Engineer: The target is a bacterial UPF0033 domain-containing protein: MVWNSDSHYSNTSSGNNATGHDLECDLRGLRCPMNWVRAKVWLETLPAGSVVRLRLDDARGARELPRAAEAEGYAVLDVVHDAKANEWQILLEK

The starting nanobody, numbered sequentially, is: QVQLQESGGGLVQSGGSLRLSCAASRNASRIYLMGWYRQAPGNQRELVASITSRGVITYVDSVKGRFTISRDIAENTVYLQMNSLNPEDTAVYYCKGLARGDSVVDFYWGKGTQVTVSS

Computed backbone of the complex, before any changes:
């Protein structure tokens, strides 16, 4: 239960592969570079070809994370800004 | 709000074929991943097949060689061709997508379509 608390669906679900859940990592509340650090650790647990959604609320992170991801060989599929929620969503393919 | 609509389910005899379709609503500006899941009574919903926007396809082992996922990009539609059906394939089949609607990317589920394979 607790590790996959109801408020998060991100990253630490690697042990939950048996359920086949959504591939998303919630990075809100983290600032650059810690948002990329958290994302990278999680992404390394995923199979090649995985399509994932990262959620950020750090504007600098939203600019820097796509560049860092591309440098590591991930394809950046989209960067979407929800201005009303002050949130960015970054879509990656491993 | 993006909507996914399945069609093509029905009753078929063992050994038969069905083709499922899943169309995403026109307000889906971008689709990153579409897939098929199924749920038999008393079981958890399980992945059957998926296809990414870059064309990467995944199948569960039990359907490999019998089911084929494909897409029509122009129609925002994915298909599941199901051949050599057997009663164990009986389930409600759900479409799932990762898509961009207005300003948000989210996961969406269709309402499901029943597939029943009689012996």
């Amino acid at each position: 239960m607790v590790w996959n608390s109801d408020s998060h669906y991100s990253n630490t679900s690697s042990g939950n592969n048996a359920t086949g859940h959504d591939l998303e990592c919630d990075l809100r509340g983290l600032r650059c570079p810690m948002n990329w650090v958290r994302a990278k650790v999680w992404l390394e647990t995923l199979p090649a070809g995985s399509v994932v959604r990262l959620r950020l609320d750090d504007a600098r992170g939203a600019r820097e994370l796509p560049r860092a991801a591309e440098a590591e060989g991930y394809a950046v599929l989209d960067v979407v800004h929800d201005a009303k929620a002050n949130e960015w969503q970054i879509l990656l393919e491993k | 709000q993006v909507q996914l609509q399945e069609s093509g389910g029905g009753l078929v005899q063992s050994g038969g074929s069905l083709r499922l379709s899943c169309a995403a609503s026109r307000n889906a500006s971008r689709i990153y991943l579409m897939g098929w899941y199924r749920q038999a009574p008393g079981n958890q919903r399980e992945l059957v097949a998926s296809i990414t926007s870059r064309g990467v396809i995944t199948y569960v082992d039990s359907v490999k060689g019998r089911f084929t996922i494909s897409r029509d990009i122009a129609e925002n539609t994915v298909y599941l061709q199901m051949n050599s059906l057997n009663p164990e394939d009986t389930a409600v089949y759900y479409c799932k997508g990762l898509a961009r609607g207005d300003s948000v990317v989210d996961f969406y589920w269709g309402k499901g379509t029943q597939v029943t394979v009689s012996s």

Analyst: Every structure here, and every gain, loss or tie, is computed rather than measured.

Engineer: In the binder's CDR3, V105 makes backbone hydrogen bonds to target R53 and Q89 and packs against R53, V80 and L91. Is V105A expected to increase affinity?

Analyst: Yes, a large increase is expected, and this becomes the working design. Alanine keeps both hydrogen bonds and the L91 contact. The binder repositions, losing its K96 salt bridge to target D22. A smaller side chain may let the loop sit more comfortably against the target's strands.

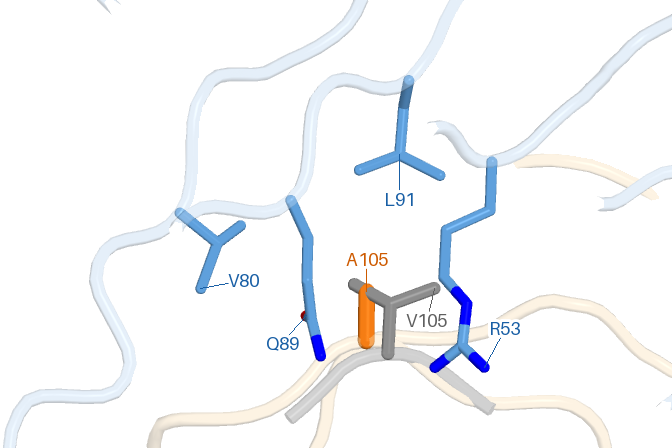
V105A beside target R53, V80, Q89 and L91, with the old side chain gray, the new one orange and target residues blue. Dashes in these pictures mark polar contacts in a single prediction; the text goes by what most predictions agree on, which may be fewer bonds.

Engineer: L33 in CDR1 rests on target V51, and A105 on target L91. If we make L33A/A105I, do we lose affinity?

Analyst: Yes, predicted affinity falls sharply. A33 has no steady contact, while I105 reaches target V80 and the pose moves. Lost hydrophobic packing at 33 or renewed bulk at 105 could be responsible; this trial cannot separate them.

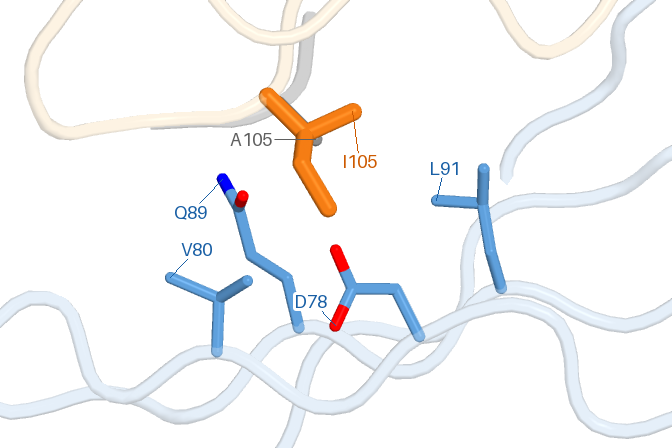
A105I with target D78, V80, Q89 and L91.

Engineer: R54 in CDR2 lies against target A75, L77 and E93. Predict the consequence of R54L for target engagement.

Analyst: Probably weaker engagement. Leucine touches only E93, and the binder shifts. Arginine likely suits this spot because its long chain reaches the hydrophobic residues while its charge complements the glutamate.

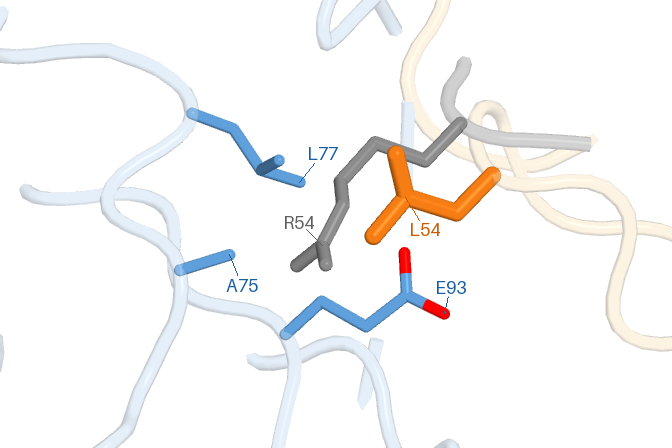
R54L with target A75, L77 and E93.

Engineer: Y32 in CDR1 packs against target L77, D78 and L91 and hydrogen-bonds to D78. Is Y32R worse at binding than the working design?

Analyst: Yes, it is predicted to be much worse, and no reliable binding arrangement emerges. Arginine could in principle pair with D78, but it probably cannot replace an aromatic ring against the leucines.

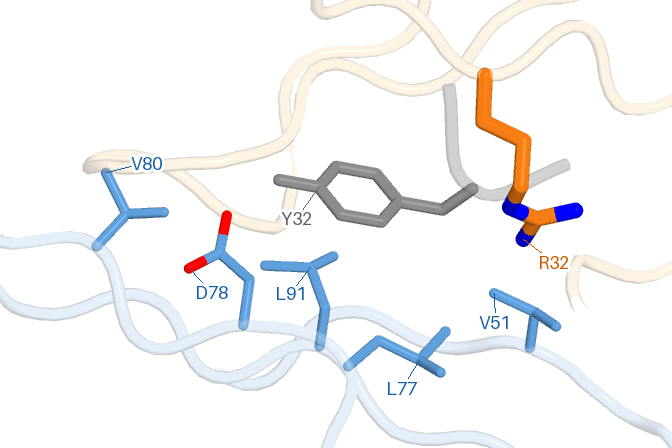
Y32R overlaid on the earlier design's pose, with target V51, L77, D78, V80 and L91.

Engineer: In CDR3, S103 only grazes target V80, H81 and D82, while F107 packs against target L23. Is binding lost with S103R/F107W?

Analyst: No, a gain is predicted, and both edits join the working design. R103 forms a salt bridge with target D82, though it lies against the like-charged K84. W107 covers target D22 and L23 and hydrogen-bonds to E24, which phenylalanine's ring cannot do. Binder Y37 also meets target G20, and the K96 salt bridge returns. Either edit could be contributing.

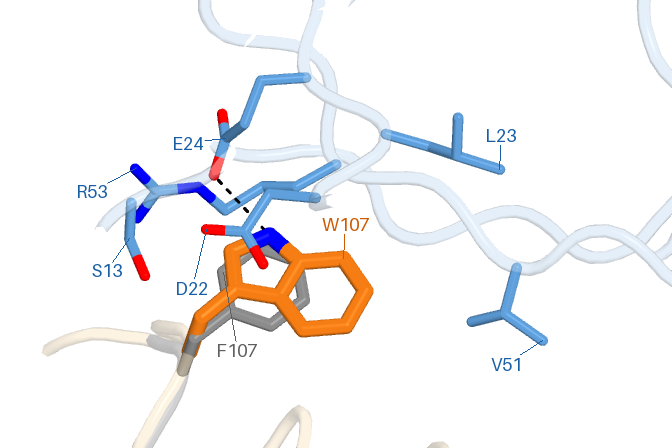
F107W with target S13, D22, L23, E24, V51 and R53.

Engineer: A105 still touches target L91 and bonds through its backbone to R53 and Q89. What verdict would you give A105M?

Analyst: Strongly unfavourable; modelled binding drops a long way. Methionine touches more of the target but loses the Q89 hydrogen bond. The pose changes, pulling binder Y32 off target L77 and W107 off target L23. Together with valine and isoleucine, this suggests that bulk here displaces better contacts.

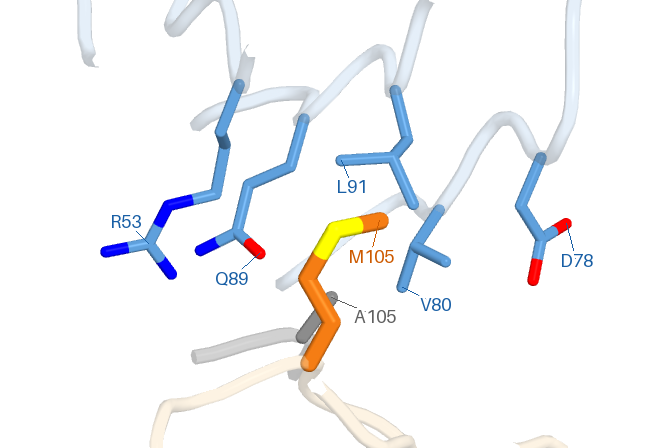
A105M with target R53, D78, V80, Q89 and L91.

Engineer: V56 in CDR2 just brushes target E93. Is V56T expected to increase affinity?

Analyst: Yes, an increase is expected, so T56 enters the working design. Threonine has nearly valine's shape, but its hydroxyl hydrogen-bonds to E93, plausibly a better partner for a carboxylate than a methyl group. Framework L47 also gains contact with target A18.

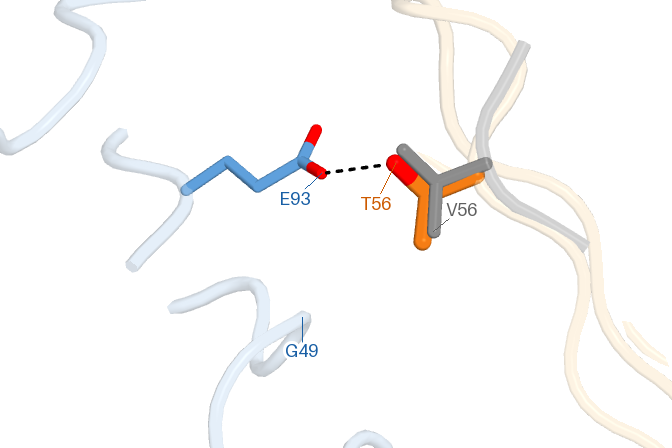
V56T with target G49 and E93.

Engineer: W107 now lies across target D22, L23 and E24, hydrogen-bonding to E24. If we make W107K, do we lose affinity?

Analyst: Yes, predicted affinity falls steeply. Lysine touches only D22. The binder shifts, its L47 lets go of target A18, and its K96 loses a hydrogen bond to target G20. Despite the acidic neighbours, a broad ring appears to matter more than positive charge.

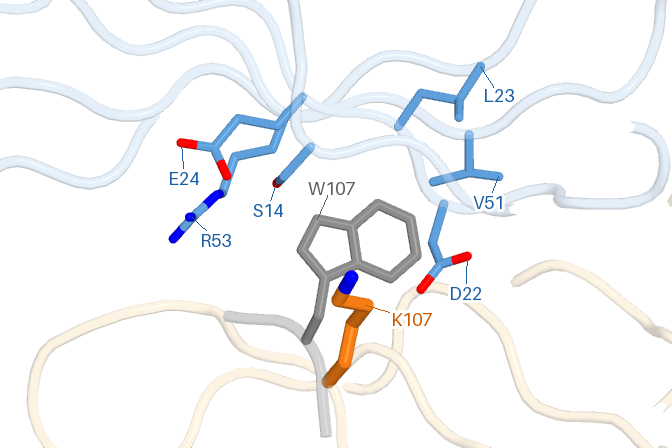
W107K with target S14, D22, L23, E24, V51 and R53.

Engineer: T52 in CDR2 packs against target V51 and E93 and hydrogen-bonds to E93. Predict the consequence of T52S.

Analyst: Probably no change in engagement, so we keep threonine. Serine gives up the packing but retains the hydrogen bond, while binder L98 picks up target R53. The methyl group seems dispensable.

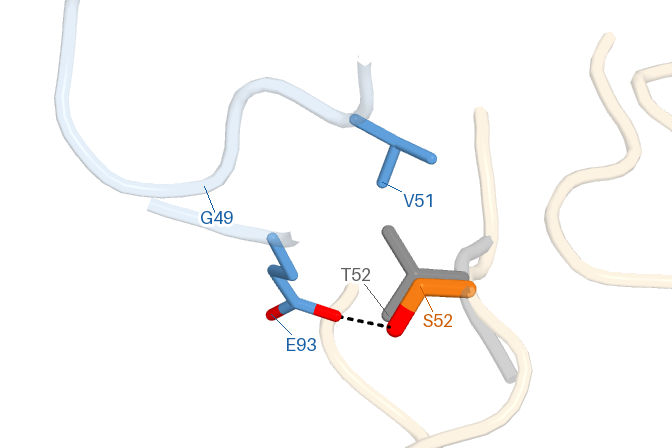
T52S with target G49, V51 and E93.

Engineer: Y32 sits on target L77, D78 and L91, and the binder's S53 scarcely reaches L77. Is Y32E/S53K worse than the working design?

Analyst: Yes, predicted binding is far worse, with no dependable pose. Glutamate removes the ring and would put negative charge near D78. That fits the Y32R result, although the lysine may share responsibility.

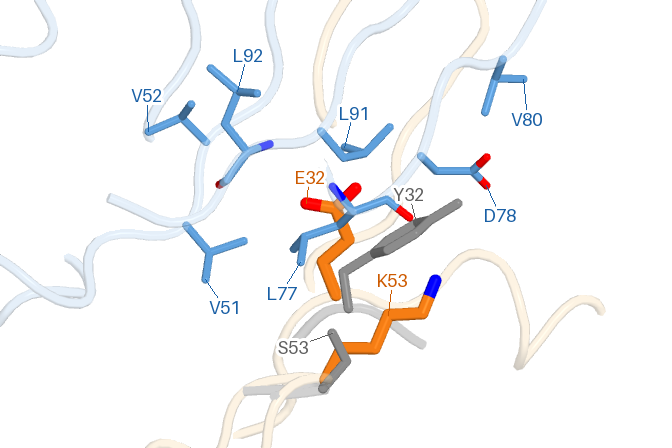
Y32E/S53K overlaid on the earlier design's pose, with target V51, V52, L77, D78, V80, L91 and L92.

Engineer: L98 in CDR3 rests against target L91. Is binding lost with L98N?

Analyst: Yes, computed binding declines greatly. Asparagine hardly reaches target V51 or L91, although binder W107 gains contact with V51. A polar amide is probably a poor cover for this hydrophobic patch.

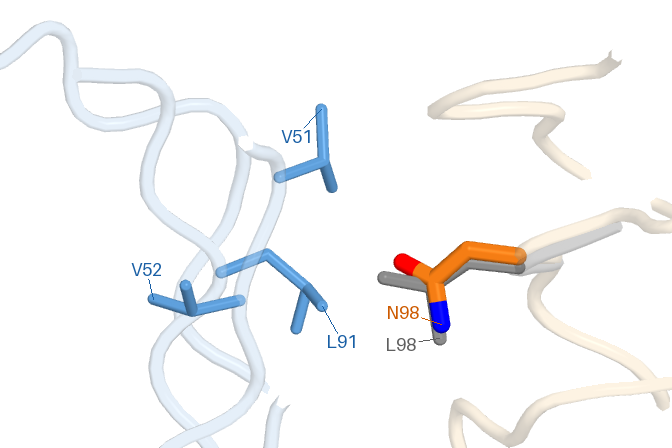
L98N with target V51, V52 and L91.

Engineer: Starting again from L98 against target L91, what verdict would you give L98Y?

Analyst: Very unfavourable; predicted binding goes far down. Tyrosine packs against target V51 and L91, but the binder moves, and framework Y37 and L47 lose their hold on target G20 and A18. The position seems to need a hydrophobic side chain of about leucine's size.

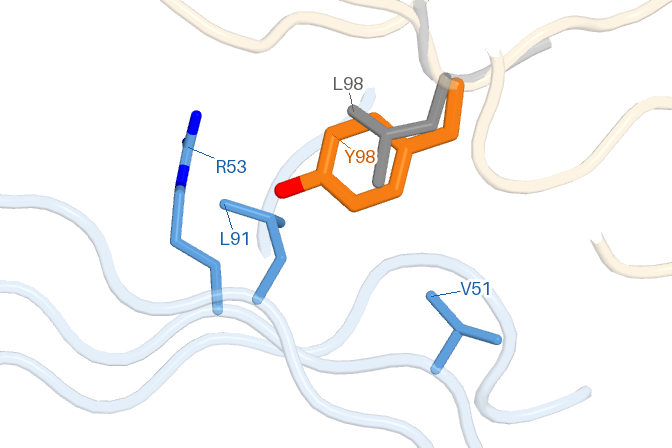
L98Y with target V51, R53 and L91, the old binder overlaid on the new pose.

Engineer: R103 lies against target D82 and forms a salt bridge with it. Is R103N expected to increase affinity?

Analyst: No; no change is expected, and arginine stays. Asparagine only skims target V80, H81 and D82, and binder V104 leaves target Q89. The salt bridge apparently adds little, perhaps because target K84 is nearby.

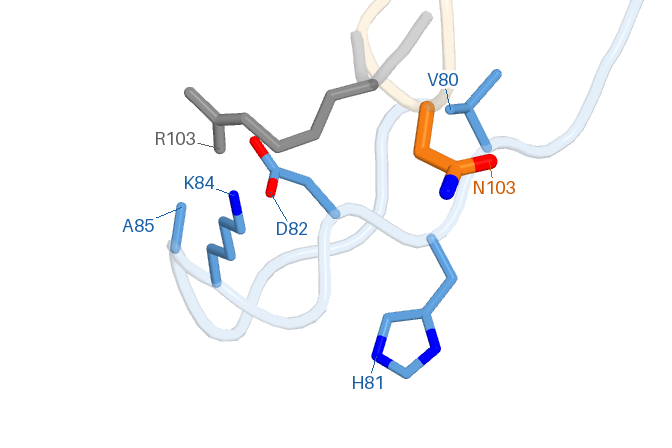
R103N with target V80, H81, D82, K84 and A85.

Engineer: If we make R103G, removing the side chain that pairs with target D82, do we lose affinity?

Analyst: No, predicted affinity is kept, and the working design stands. Glycine makes only marginal contact with target V80 and H81. Tolerance of both replacements suggests that W107 supplied most of the S103R/F107W gain, though no trial tests F107W alone.

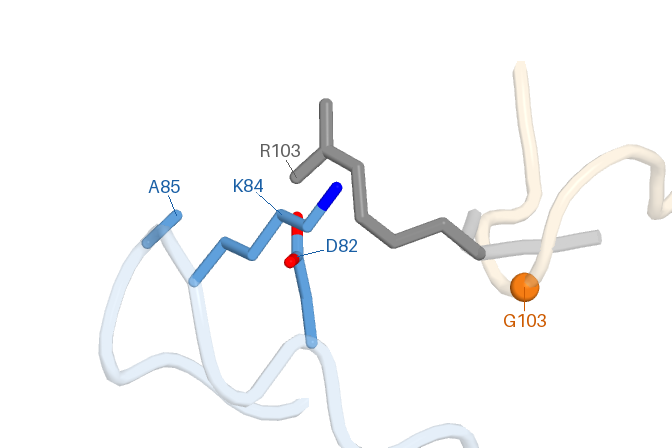
R103G with target D82, K84 and A85.

Engineer: R30 in CDR1 hydrogen-bonds to the backbone of target L77 and forms a salt bridge with D78. Predict the consequence of R30S.

Analyst: Probably no change in engagement, so R30 remains. Serine loses both interactions and merely grazes D78. The contacts don't explain why that costs so little.

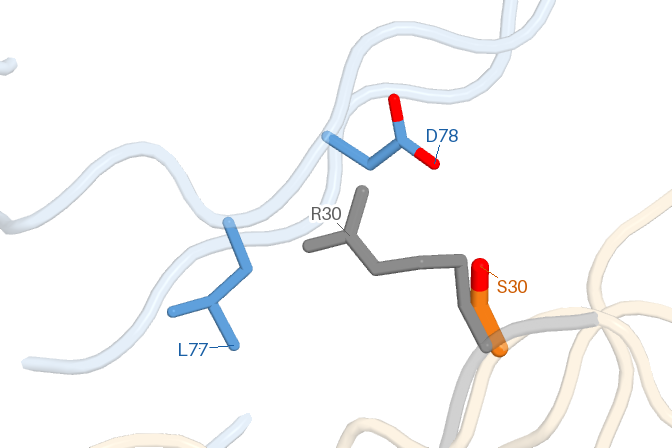
R30S with target L77 and D78.

Engineer: R54 spans target A75, L77 and E93, forming a salt bridge with E93. In CDR3, R100 pairs with target D78 and packs against V80. Is R54T/R100V worse than the working design?

Analyst: Yes, it is predicted to be much worse. T54 makes just a hydrogen bond to E93, and V100 scarcely reaches V80. Both salt bridges disappear, and the binder shifts, taking W107 off target L23. R54L suggests that losing R54 contributes, but R100's share is unresolved.

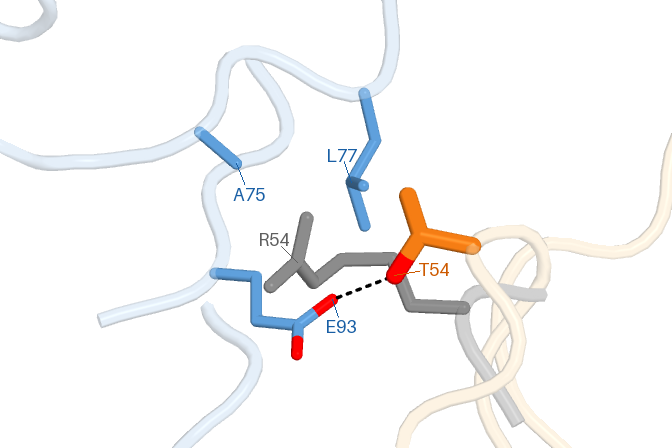
R54T with target A75, L77 and E93.

Engineer: Which design is best overall?

Analyst: The one carrying V56T/S103R/V105A/F107W, with a confidently modelled interface and far better predicted binding than the start: QVQLQESGGGLVQSGGSLRLSCAASRNASRIYLMGWYRQAPGNQRELVASITSRGTITYVDSVKGRFTISRDIAENTVYLQMNSLNPEDTAVYYCKGLARGDRVADWYWGKGTQVTVSS

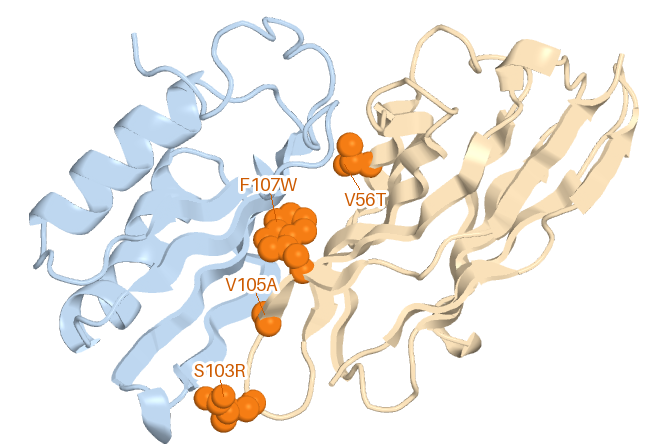
The final complex, with the target pale blue, the binder pale orange and side chains that differ from the start as orange spheres.

Engineer: What does this target want from a binder?

Analyst: The predictions favor close-fitting cover for the target's hydrophobic strand residues V51, L77 and L91. On the binder, that means tyrosine at 32, leucine at 98, probably leucine at 33, and a small alanine at 105 whose backbone bonds to target R53 and Q89.

Around that core, they favor tryptophan at 107 across target D22, L23 and E24, and a long arginine at 54 with hydroxyls at 52 and 56 for target E93. R100 is prudent to keep, while binder positions 30 and 103 look tolerant despite their salt bridges.

They argue against bulk at 105, asparagine or tyrosine at 98, shorter uncharged residues at 54, and trading the rings at 32 or 107 for charged side chains.